Student: The target is a RAMP superfamily CRISPR-associated protein from Prevotellamassilia timonensis, possibly a single domain of it. What are the two sequences?

Tutor: Here they are, the binder being a small helical protein.

Target: MKDIAYTLTFHSYWHCGAGLAAGADVDLLVVKDADGLPYVPGKTLKGLLREAIENLQQYAPEKYGQADIEACMGKLETDSKCLKKGASFFGNVTLSKVEHDALARRADLKKFLYDSISATAIDSETGVACEHSLRRMQVTVPCQLEGSILHVPDDCVTLITDGLKMIKRLGVGRNRGLGRCTLKIEEGKA

Starting binder: MSIEELVEAVEEALKNSREVIEEIRKRLEEKEKEGNPEDLAPQILLRFYVWQLEAIEEEYEEVRESYDAGESEEALEQLESLKERMQELLKKLQ

The two are predicted to dock like this:
Amino acid sequence: MKDIAYTLTFHSYWHCGAGLAAGADVDLLVVKDADGLPYVPGKTLKGLLREAIENLQQYAPEKYGQADIEACMGKLETDSKCLKKGASFFGNVTLSKVEHDALARRADLKKFLYDSISATAIDSETGVACEHSLRRMQVTVPCQLEGSILHVPDDCVTLITDGLKMIKRLGVGRNRGLGRCTLKIEEGKA
Amino acid sequence: MSIEELVEAVEEALKNSREVIEEIRKRLEEKEKEGNPEDLAPQILLRFYVWQLEAIEEEYEEVRESYDAGESEEALEQLESLKERMQELLKKLQ
């Protein structure tokens, strides 16, 4: 079992709201913690990672086919297997404790973490302007967050770390240039 | 304004932005070496403003590619927006 620490750096405005999967998105407000500060829920990161991992196993099964997604993430067919539990815990991706506490004390500065953009920004994919194109969408400024995955089975570590490196977008609006990011594994052993 | 004039204005602002970014990074590195800031919030925001300026630069490169590919009407609006956002950020950093 190993713990993986990483940083998530956004290179563009980003919108992380409820329903970050490819389905319906909430185009109004970003998620915030109890202190009004930005984060990415661990469930959101886990969903993106599962998608990246499934692609890696499909694309390079000889390298990744031995790693069992169930052992780490625990979702599929775990009910009938005694297992390797879906043992890993996906923590929220947050500002560092020091950064979080410093900003939490400065309510006057929190507003500089967010902006608002028009939903009428150019969308060439549908070709049709709809009534919803006049809405305002909240975004978070580019910033760096910290995350961790605890209790990763040793035989899944390479799949997980390579999967994290595959994540290049998070949140709504790939076709609007939002959510560009890079995940970097922190090599410290802790 | 012509799109050519706007491109020149944006590129000049980007040049200034890069100089500001470098100065800010040096200040942040020096501050980290000192190792005892009592109030970190302004420094954290300064770093985030640097990342905002870098994001605008990346967005400009994308707009430039679209313009070079013949999508000129959208480019004018996008360049005006980039210029305004960059000028506003640079003013806040003074």

The structures are computed, and every effect on binding comes from a structure prediction model's scoring of the interface, not from an experiment.

Student: The first design combines Leu45Lys + Phe48Met + Gln52Met on helix 2 with Arg85Lys on helix 3. What do the old residues touch?

Tutor: Leu45 rests on the target's Leu109 and Phe112. Phe48 fills a pocket formed by the target's Leu95, Leu113, Val141 and Cys143, and Gln52 lies along its Val141 and Pro142. Arg85 only grazes the target's Tyr13. With all four edits the design ranks far lower, so the starting design remains the working design. The model can't place the variant reliably, so its new contacts can't be read. One likely problem is Lys45, which would bring a charge to a greasy patch, but the edits aren't separated.

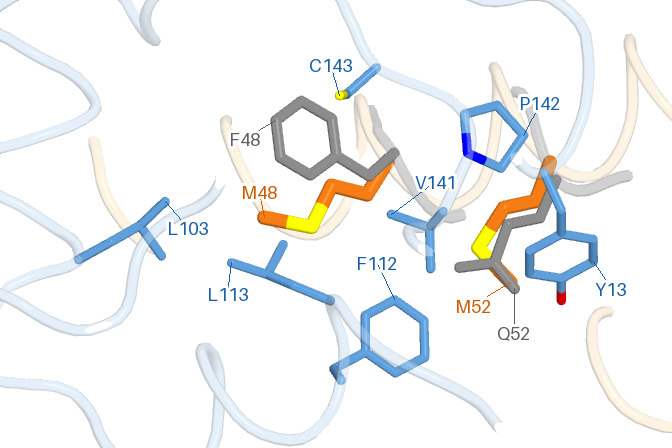
Close-up of Phe48Met and Gln52Met, with the old side chains gray, the new ones orange and the target's residues, including Phe112, Leu113, Val141 and Pro142, blue. Only one of the repeated predictions is pictured each time, with dashes for its possible hydrogen bonds; the text follows the consensus of the predictions, so the two can differ.

Student: Next is Lys33Arg + Glu38Gly + Trp51Met + Glu74Leu. Which of these positions meet the target?

Tutor: Only Trp51, on helix 2, which covers the target's Pro142, Cys143 and Gln144. Residues 33 on helix 1, 38 in a loop and 74 on helix 3 have no steady contact with it. The set comes out ahead in the prediction and becomes the working design. Met51 keeps Pro142 and Cys143 but gives up Gln144. Elsewhere, the binder's Lys92 now forms a salt bridge with the target's Asp115. Perhaps flexible, apolar methionine suits this spot well enough, but no single edit can take the credit.

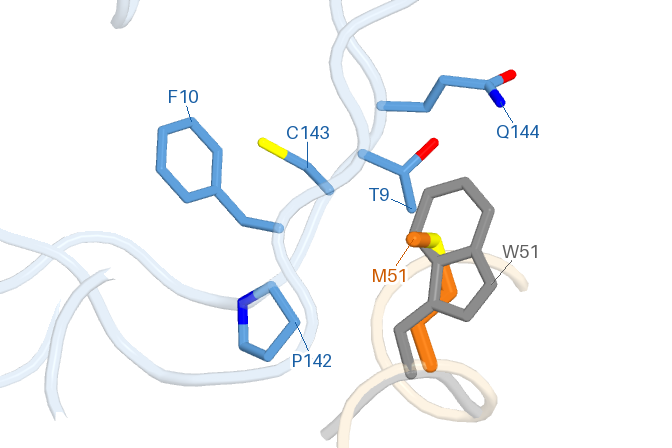
Close-up of Trp51Met beside the target's Thr9, Phe10, Pro142, Cys143 and Gln144.

Student: Now Ile56Val + Glu58Ser on helix 2, with Met86Leu on helix 3. What is there to lose?

Tutor: Little direct contact. Glu58 lightly brushes the target's His11 and Arg180, and the other two don't reach the target. The calculation favors this set, which is carried forward. Yet Ser58 still only brushes Arg180, and the Lys92 salt bridge to Asp115 disappears. The contacts don't explain the gain.

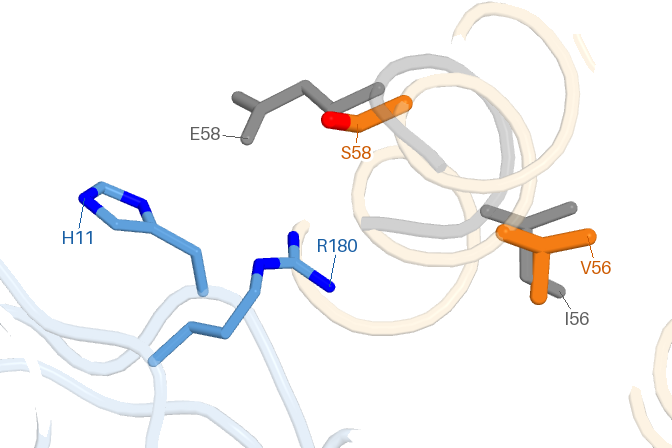
Close-up of Glu58Ser and Ile56Val, with the target's His11 and Arg180.

Student: What about a single edit, Glu59Gln, near the middle of the binder on helix 2?

Tutor: Glu59 has no steady contact with the target. Changing it to glutamine is predicted to stabilize the complex, and the edit is kept. Gln59 lightly meets the target's Arg176, while neighboring Ser58 now hydrogen-bonds to Arg180. Losing a negative charge near arginines isn't an obvious benefit, so the reason stays open, though the credit belongs to this edit alone.

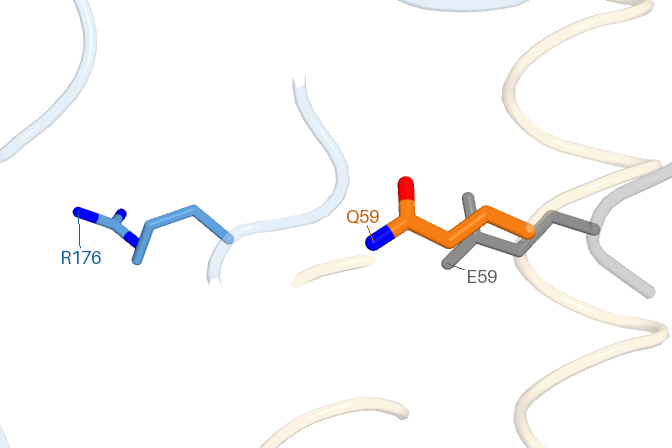
Close-up of Glu59Gln, with the target's Arg176.

Student: Ala41Pro comes next, close to the start of helix 2. What does Ala41 do?

Tutor: It sits against the target's Arg106, beside Asp39, which forms a salt bridge with that same arginine. Predicted affinity is much lower with proline, so the edit is dropped. Pro41 just grazes the target's Ala102, Asp39 loses Arg106, and Leu45 loses Leu103. Proline's rigid ring restricts the backbone, which may be what disturbs this end of the helix.

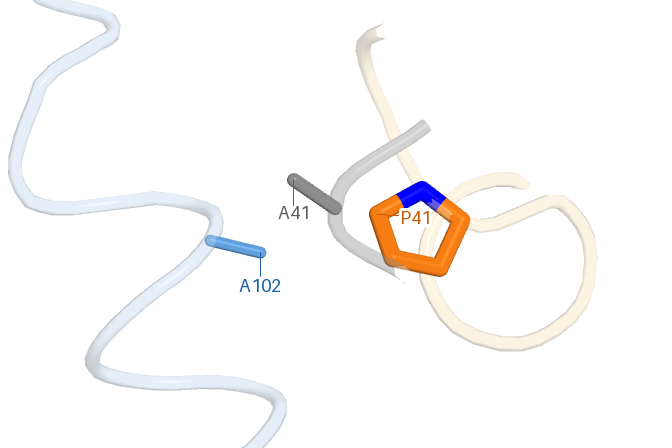
Close-up of Ala41Pro, with the old binder laid onto the new pose and the target's Ala102 shown.

Student: Then Ile44Val + Ala55Val + Glu73Asp. Those sound mild.

Tutor: Ile44, on helix 2, lies against the target's Glu99 and Leu103. Ala55, further along, lightly touches His11, Ser12 and Pro142, and Glu73 on helix 3 touches nothing on the target. Mild or not, this design falls far behind in the prediction and is set aside. The binder shifts: Val44 meets the target's Val98, Glu99 and Ala102, Val55 presses on Pro142, and both Asp39 and Ala41 lose Arg106. The small changes in side-chain size may favor a different fit, but which edit matters is unknown.

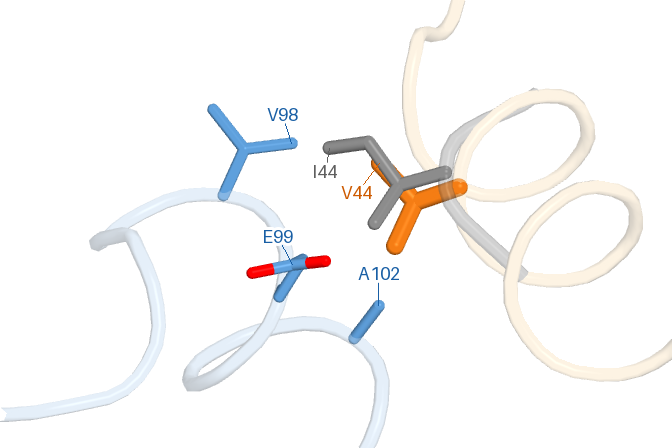
Close-up of Ile44Val, with the old binder laid onto the new pose and the target's Val98, Glu99 and Ala102 shown.

Student: How about Ala41Val + Pro42Phe + Lys92Met?

Tutor: In the working design, Ala41 rests on the target's Arg106 and Pro42 on its Leu109, while Lys92 on helix 3 comes near Asp115. The calculation strongly disfavors the set, and the working design stands. The pose moves again. Val41 turns to Leu109, Phe42 finds no steady partner, and Met92 lies on Phe112. Asp39 loses its salt bridge to Arg106 and Ile44 loses Leu103. Bulk at 41 and 42 may crowd the helix start, though the three edits can't be told apart.

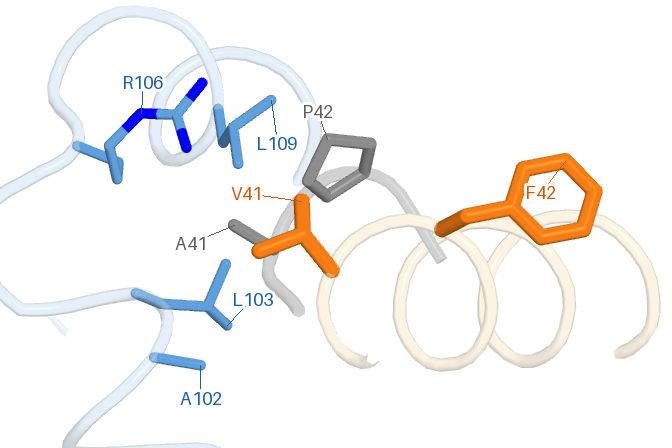
Close-up of Ala41Val and Pro42Phe, with the target's Ala102, Leu103, Arg106 and Leu109.

Student: Next, Leu45Ile + Leu89Tyr. Isn't isoleucine almost the same as leucine?

Tutor: It has the same atoms, but branches closer to the backbone. Leu45 touches the target's Leu103, Leu109, Phe112 and Leu113, and Leu89 on helix 3 brushes Tyr13. The pair is predicted to destabilize the complex by a wide margin, so neither edit is kept. Ile45 retains all four neighbors, and Tyr89 has no steady contact. Lys92 regains its salt bridge to Asp115, but Phe48 loses Val141 and Ser58 loses its hydrogen bond to Arg180. The altered branching may fit less well, but the contacts don't settle it.

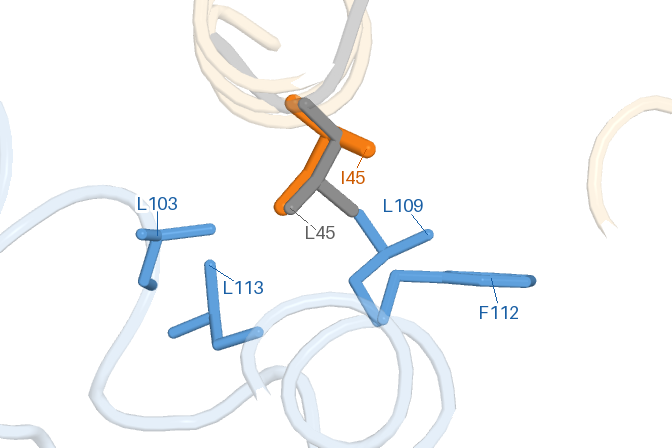
Close-up of Leu45Ile, with the target's Leu103, Leu109, Phe112 and Leu113.

Student: Ile3Lys + Glu23Gln are both on helix 1. Do they reach the target at all?

Tutor: No, neither before nor after the change. Even so, this design ranks higher and becomes the working design. The differences appear elsewhere: Glu84 forms a salt bridge with the target's Arg136, Arg85 forms one with Asp115, and Ala41 reaches Ala102, while Leu45 gives up Leu103 and Leu113. The new charge pairs on helix 3 may help, but how helix 1 would bring them about isn't clear.

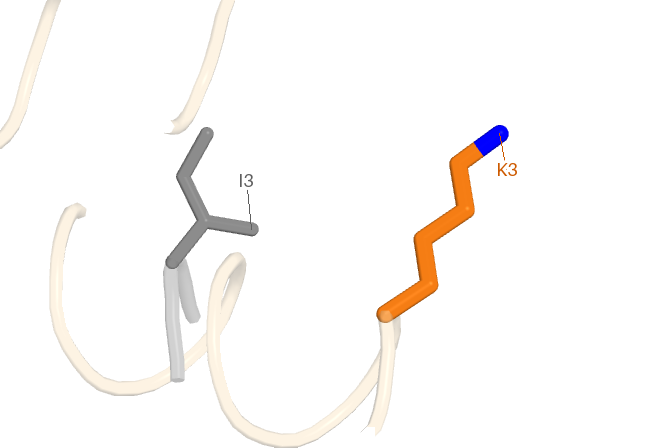
Close-up of Ile3Lys, with the old binder laid onto the new pose and no target residue close enough to be drawn.

Student: Back to helix 2 with Met51Val alone. Met51 touches the target's Pro142 and Cys143, right?

Tutor: Yes, and Val51 touches the same two. Still, the variant comes out far behind, and methionine stays. The helix 3 salt bridges from Glu84 to Arg136 and from Arg85 to Asp115 both vanish, although Glu62 gains one with Arg180. Valine is shorter and probably fills the space less well, but that is only an inference.

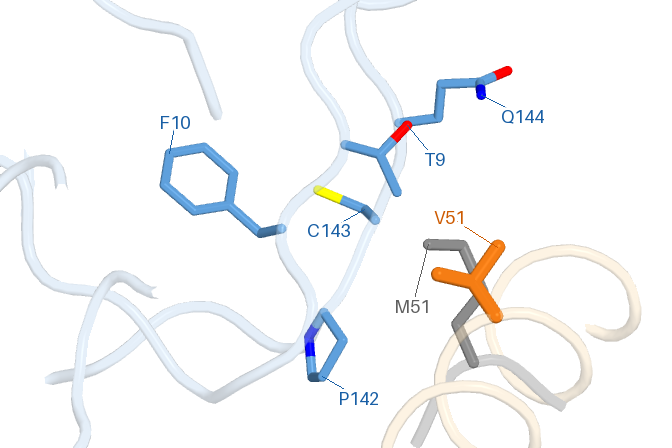
Close-up of Met51Val, with the target's Thr9, Phe10, Pro142, Cys143 and Gln144.

Student: Asp39Ala + Ser58Ala would remove two polar contacts. Which ones?

Tutor: The salt bridge from Asp39 to the target's Arg106, and the hydrogen bond from Ser58 to its Arg180. The prediction puts this design about level with the working design, which is left unchanged. Ala39 has no steady contact, Ala58 only skims Arg180, and Ala41 moves off Arg106. Perhaps these polar contacts add little to the score, or the two edits offset each other.

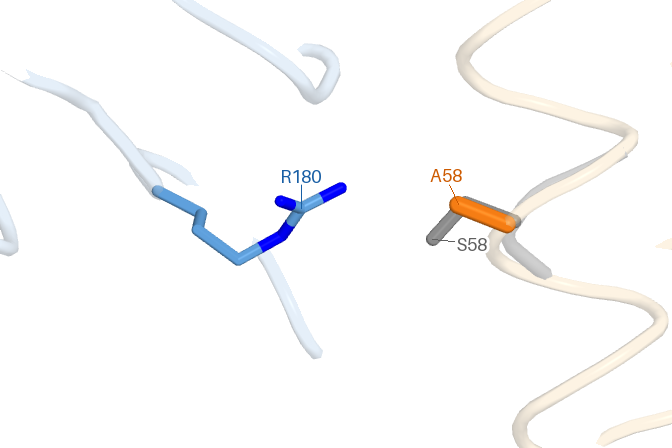
Close-up of Ser58Ala, with the target's Arg180.

Student: And Ala55Leu + Glu84Asp?

Tutor: Ala55 lightly touches the target's His11, Ser12, Tyr13 and Pro142, and Glu84 holds the salt bridge to Arg136. The pair ranks lower and isn't adopted. Leu55 settles on Ser12 and Tyr13, but Asp84 no longer reaches a partner. Arg85 and Lys92 also lose hydrogen bonds to the target's backbone at Ser116 and Phe112. Aspartate is shorter than glutamate, which may explain the lost salt bridge, though Leu55 could contribute to the drop.

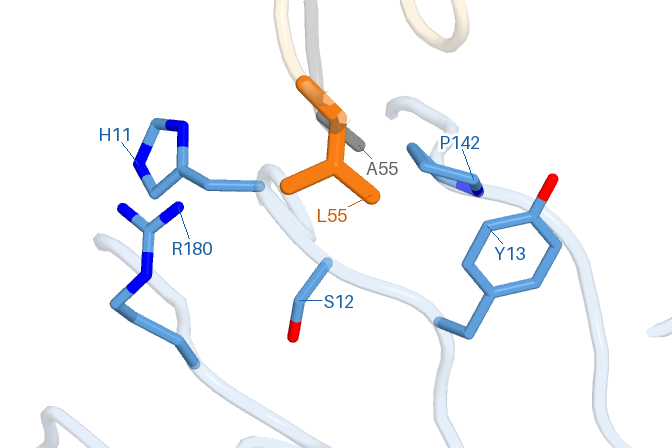
Close-up of Ala55Leu, with the target's His11, Ser12, Tyr13, Pro142 and Arg180.

Student: Gln59Phe puts an aromatic ring where Gln59 sits. What does the glutamine touch now?

Tutor: Only the edge of the target's Tyr13. Phenylalanine here is heavily disfavored by the calculation, so glutamine remains. Phe59 lies on the target's Gly177, and Leu45 regains Leu103 and Leu113, but Glu84 loses its salt bridge and Arg85 its hydrogen bond to the backbone of Ser116. A large, apolar ring probably suits this polar edge poorly.

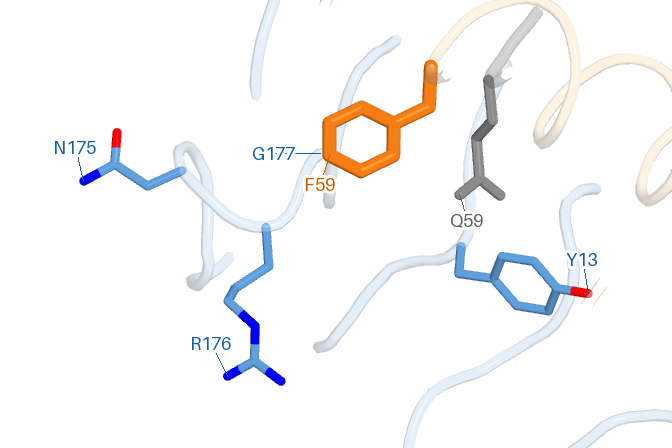
Close-up of Gln59Phe, with the target's Tyr13, Asn175, Arg176 and Gly177.

Student: Next is Ala41Trp + Tyr49Phe + Glu84Met.

Tutor: Ala41 touches the target's Ala102 and Arg106, Tyr49 rests on Phe112, and Glu84 pairs with Arg136. Predicted affinity is lower for the triple edit, so it goes no further. Trp41 moves to Leu109, Phe49 stays on Phe112, and Met84 has no steady contact. Asp39 loses its salt bridge as well. Methionine carries no charge to pair with Arg136, and tryptophan may be too large for its site, but their shares are unknown.

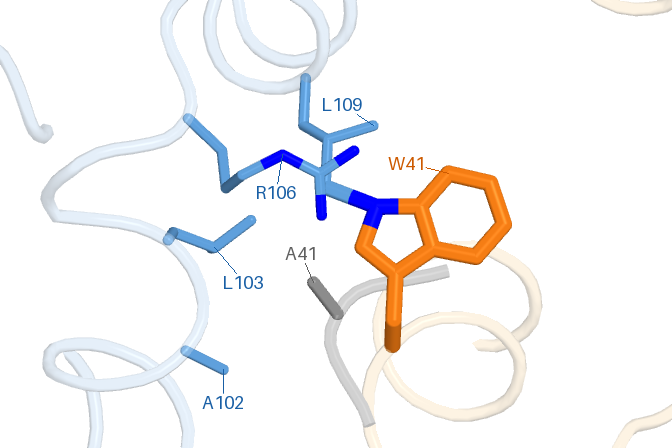
Close-up of Ala41Trp, with the target's Ala102, Leu103, Arg106 and Leu109.

Student: And Leu40Phe + Phe48Tyr + Tyr49Leu + Lys92Val?

Tutor: Leu40 sits on the target's Ala102, Phe48 among Leu95, Leu113 and Cys143, and Tyr49 on Phe112. Lys92 lies on Phe112, hydrogen-bonds to its backbone and forms a salt bridge with Asp115. The combination ranks far below the working design and is rejected. The model gives no dependable placement, so the new contacts remain unknown. Val92 can't replace lysine's charge, and Tyr48 brings a polar group into a greasy pocket; either could hurt.

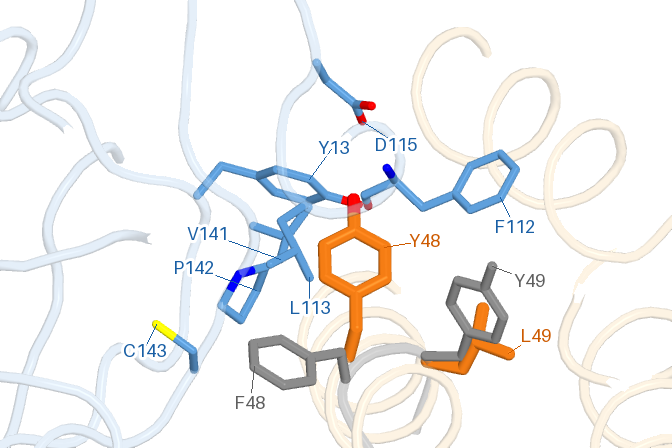
Close-up of Phe48Tyr and Tyr49Leu, with the variant laid onto the earlier design's pose and target residues including Phe112, Leu113, Asp115 and Val141 shown.

Student: So which design ends up best?

Tutor: The one that gained Ile3Lys + Glu23Gln, on top of the three earlier sets that were kept. It is predicted to bind far better than the starting design.

Final binder: MSKEELVEAVEEALKNSREVIEQIRKRLEEKEREGNPGDLAPQILLRFYVMQLEAVESQYEEVRESYDAGESELALEQLESLKERLQELLKKLQ

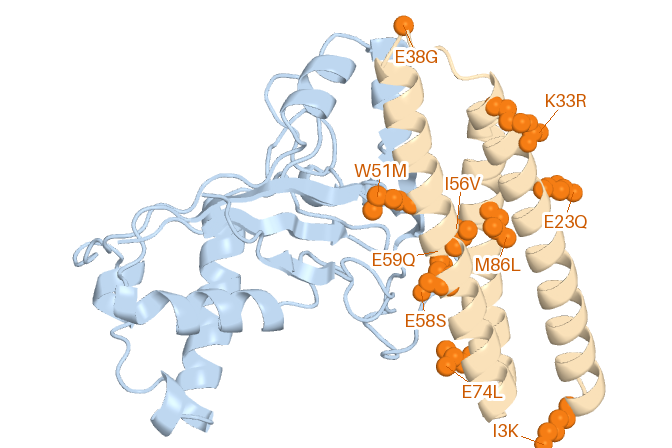
The whole final complex, with the target pale blue, the binder pale orange and the side chains that differ from the start shown as orange spheres.

Student: What does this target want from a binder?

Tutor: The predictions favor an apolar face on helix 2. Leu40, Ile44, Leu45, Phe48 and Tyr49 cover the target's surface from Leu95 to Leu113, with Phe48 also reaching Cys143. Leucine looks best at 45, since lysine and isoleucine both appear in designs that fall far behind, though always with other edits. Met51 serves Pro142 and Cys143, and valine there is clearly disfavored on its own.

Position 41 seems to want a small residue: proline alone does badly, and valine and tryptophan fare poorly in combinations. Ala55 may be similar, as valine and leucine both appear in losing sets. At 59, glutamine beats both glutamate and phenylalanine in single edits.

Helix 3 supplies charge. Glu84 faces the target's Arg136, while Arg85 and Lys92 face Asp115. Sets that replace Glu84 lose its salt bridge and rank lower, but other edits come with them. Asp39 and Ser58 look less critical, since removing both together changes little.

The things to avoid are a charge in the greasy patch, proline or bulk at 41, and an aromatic ring at 59. It also pays to check the whole interface after each edit, because a variant can keep its local contacts and still rank far lower.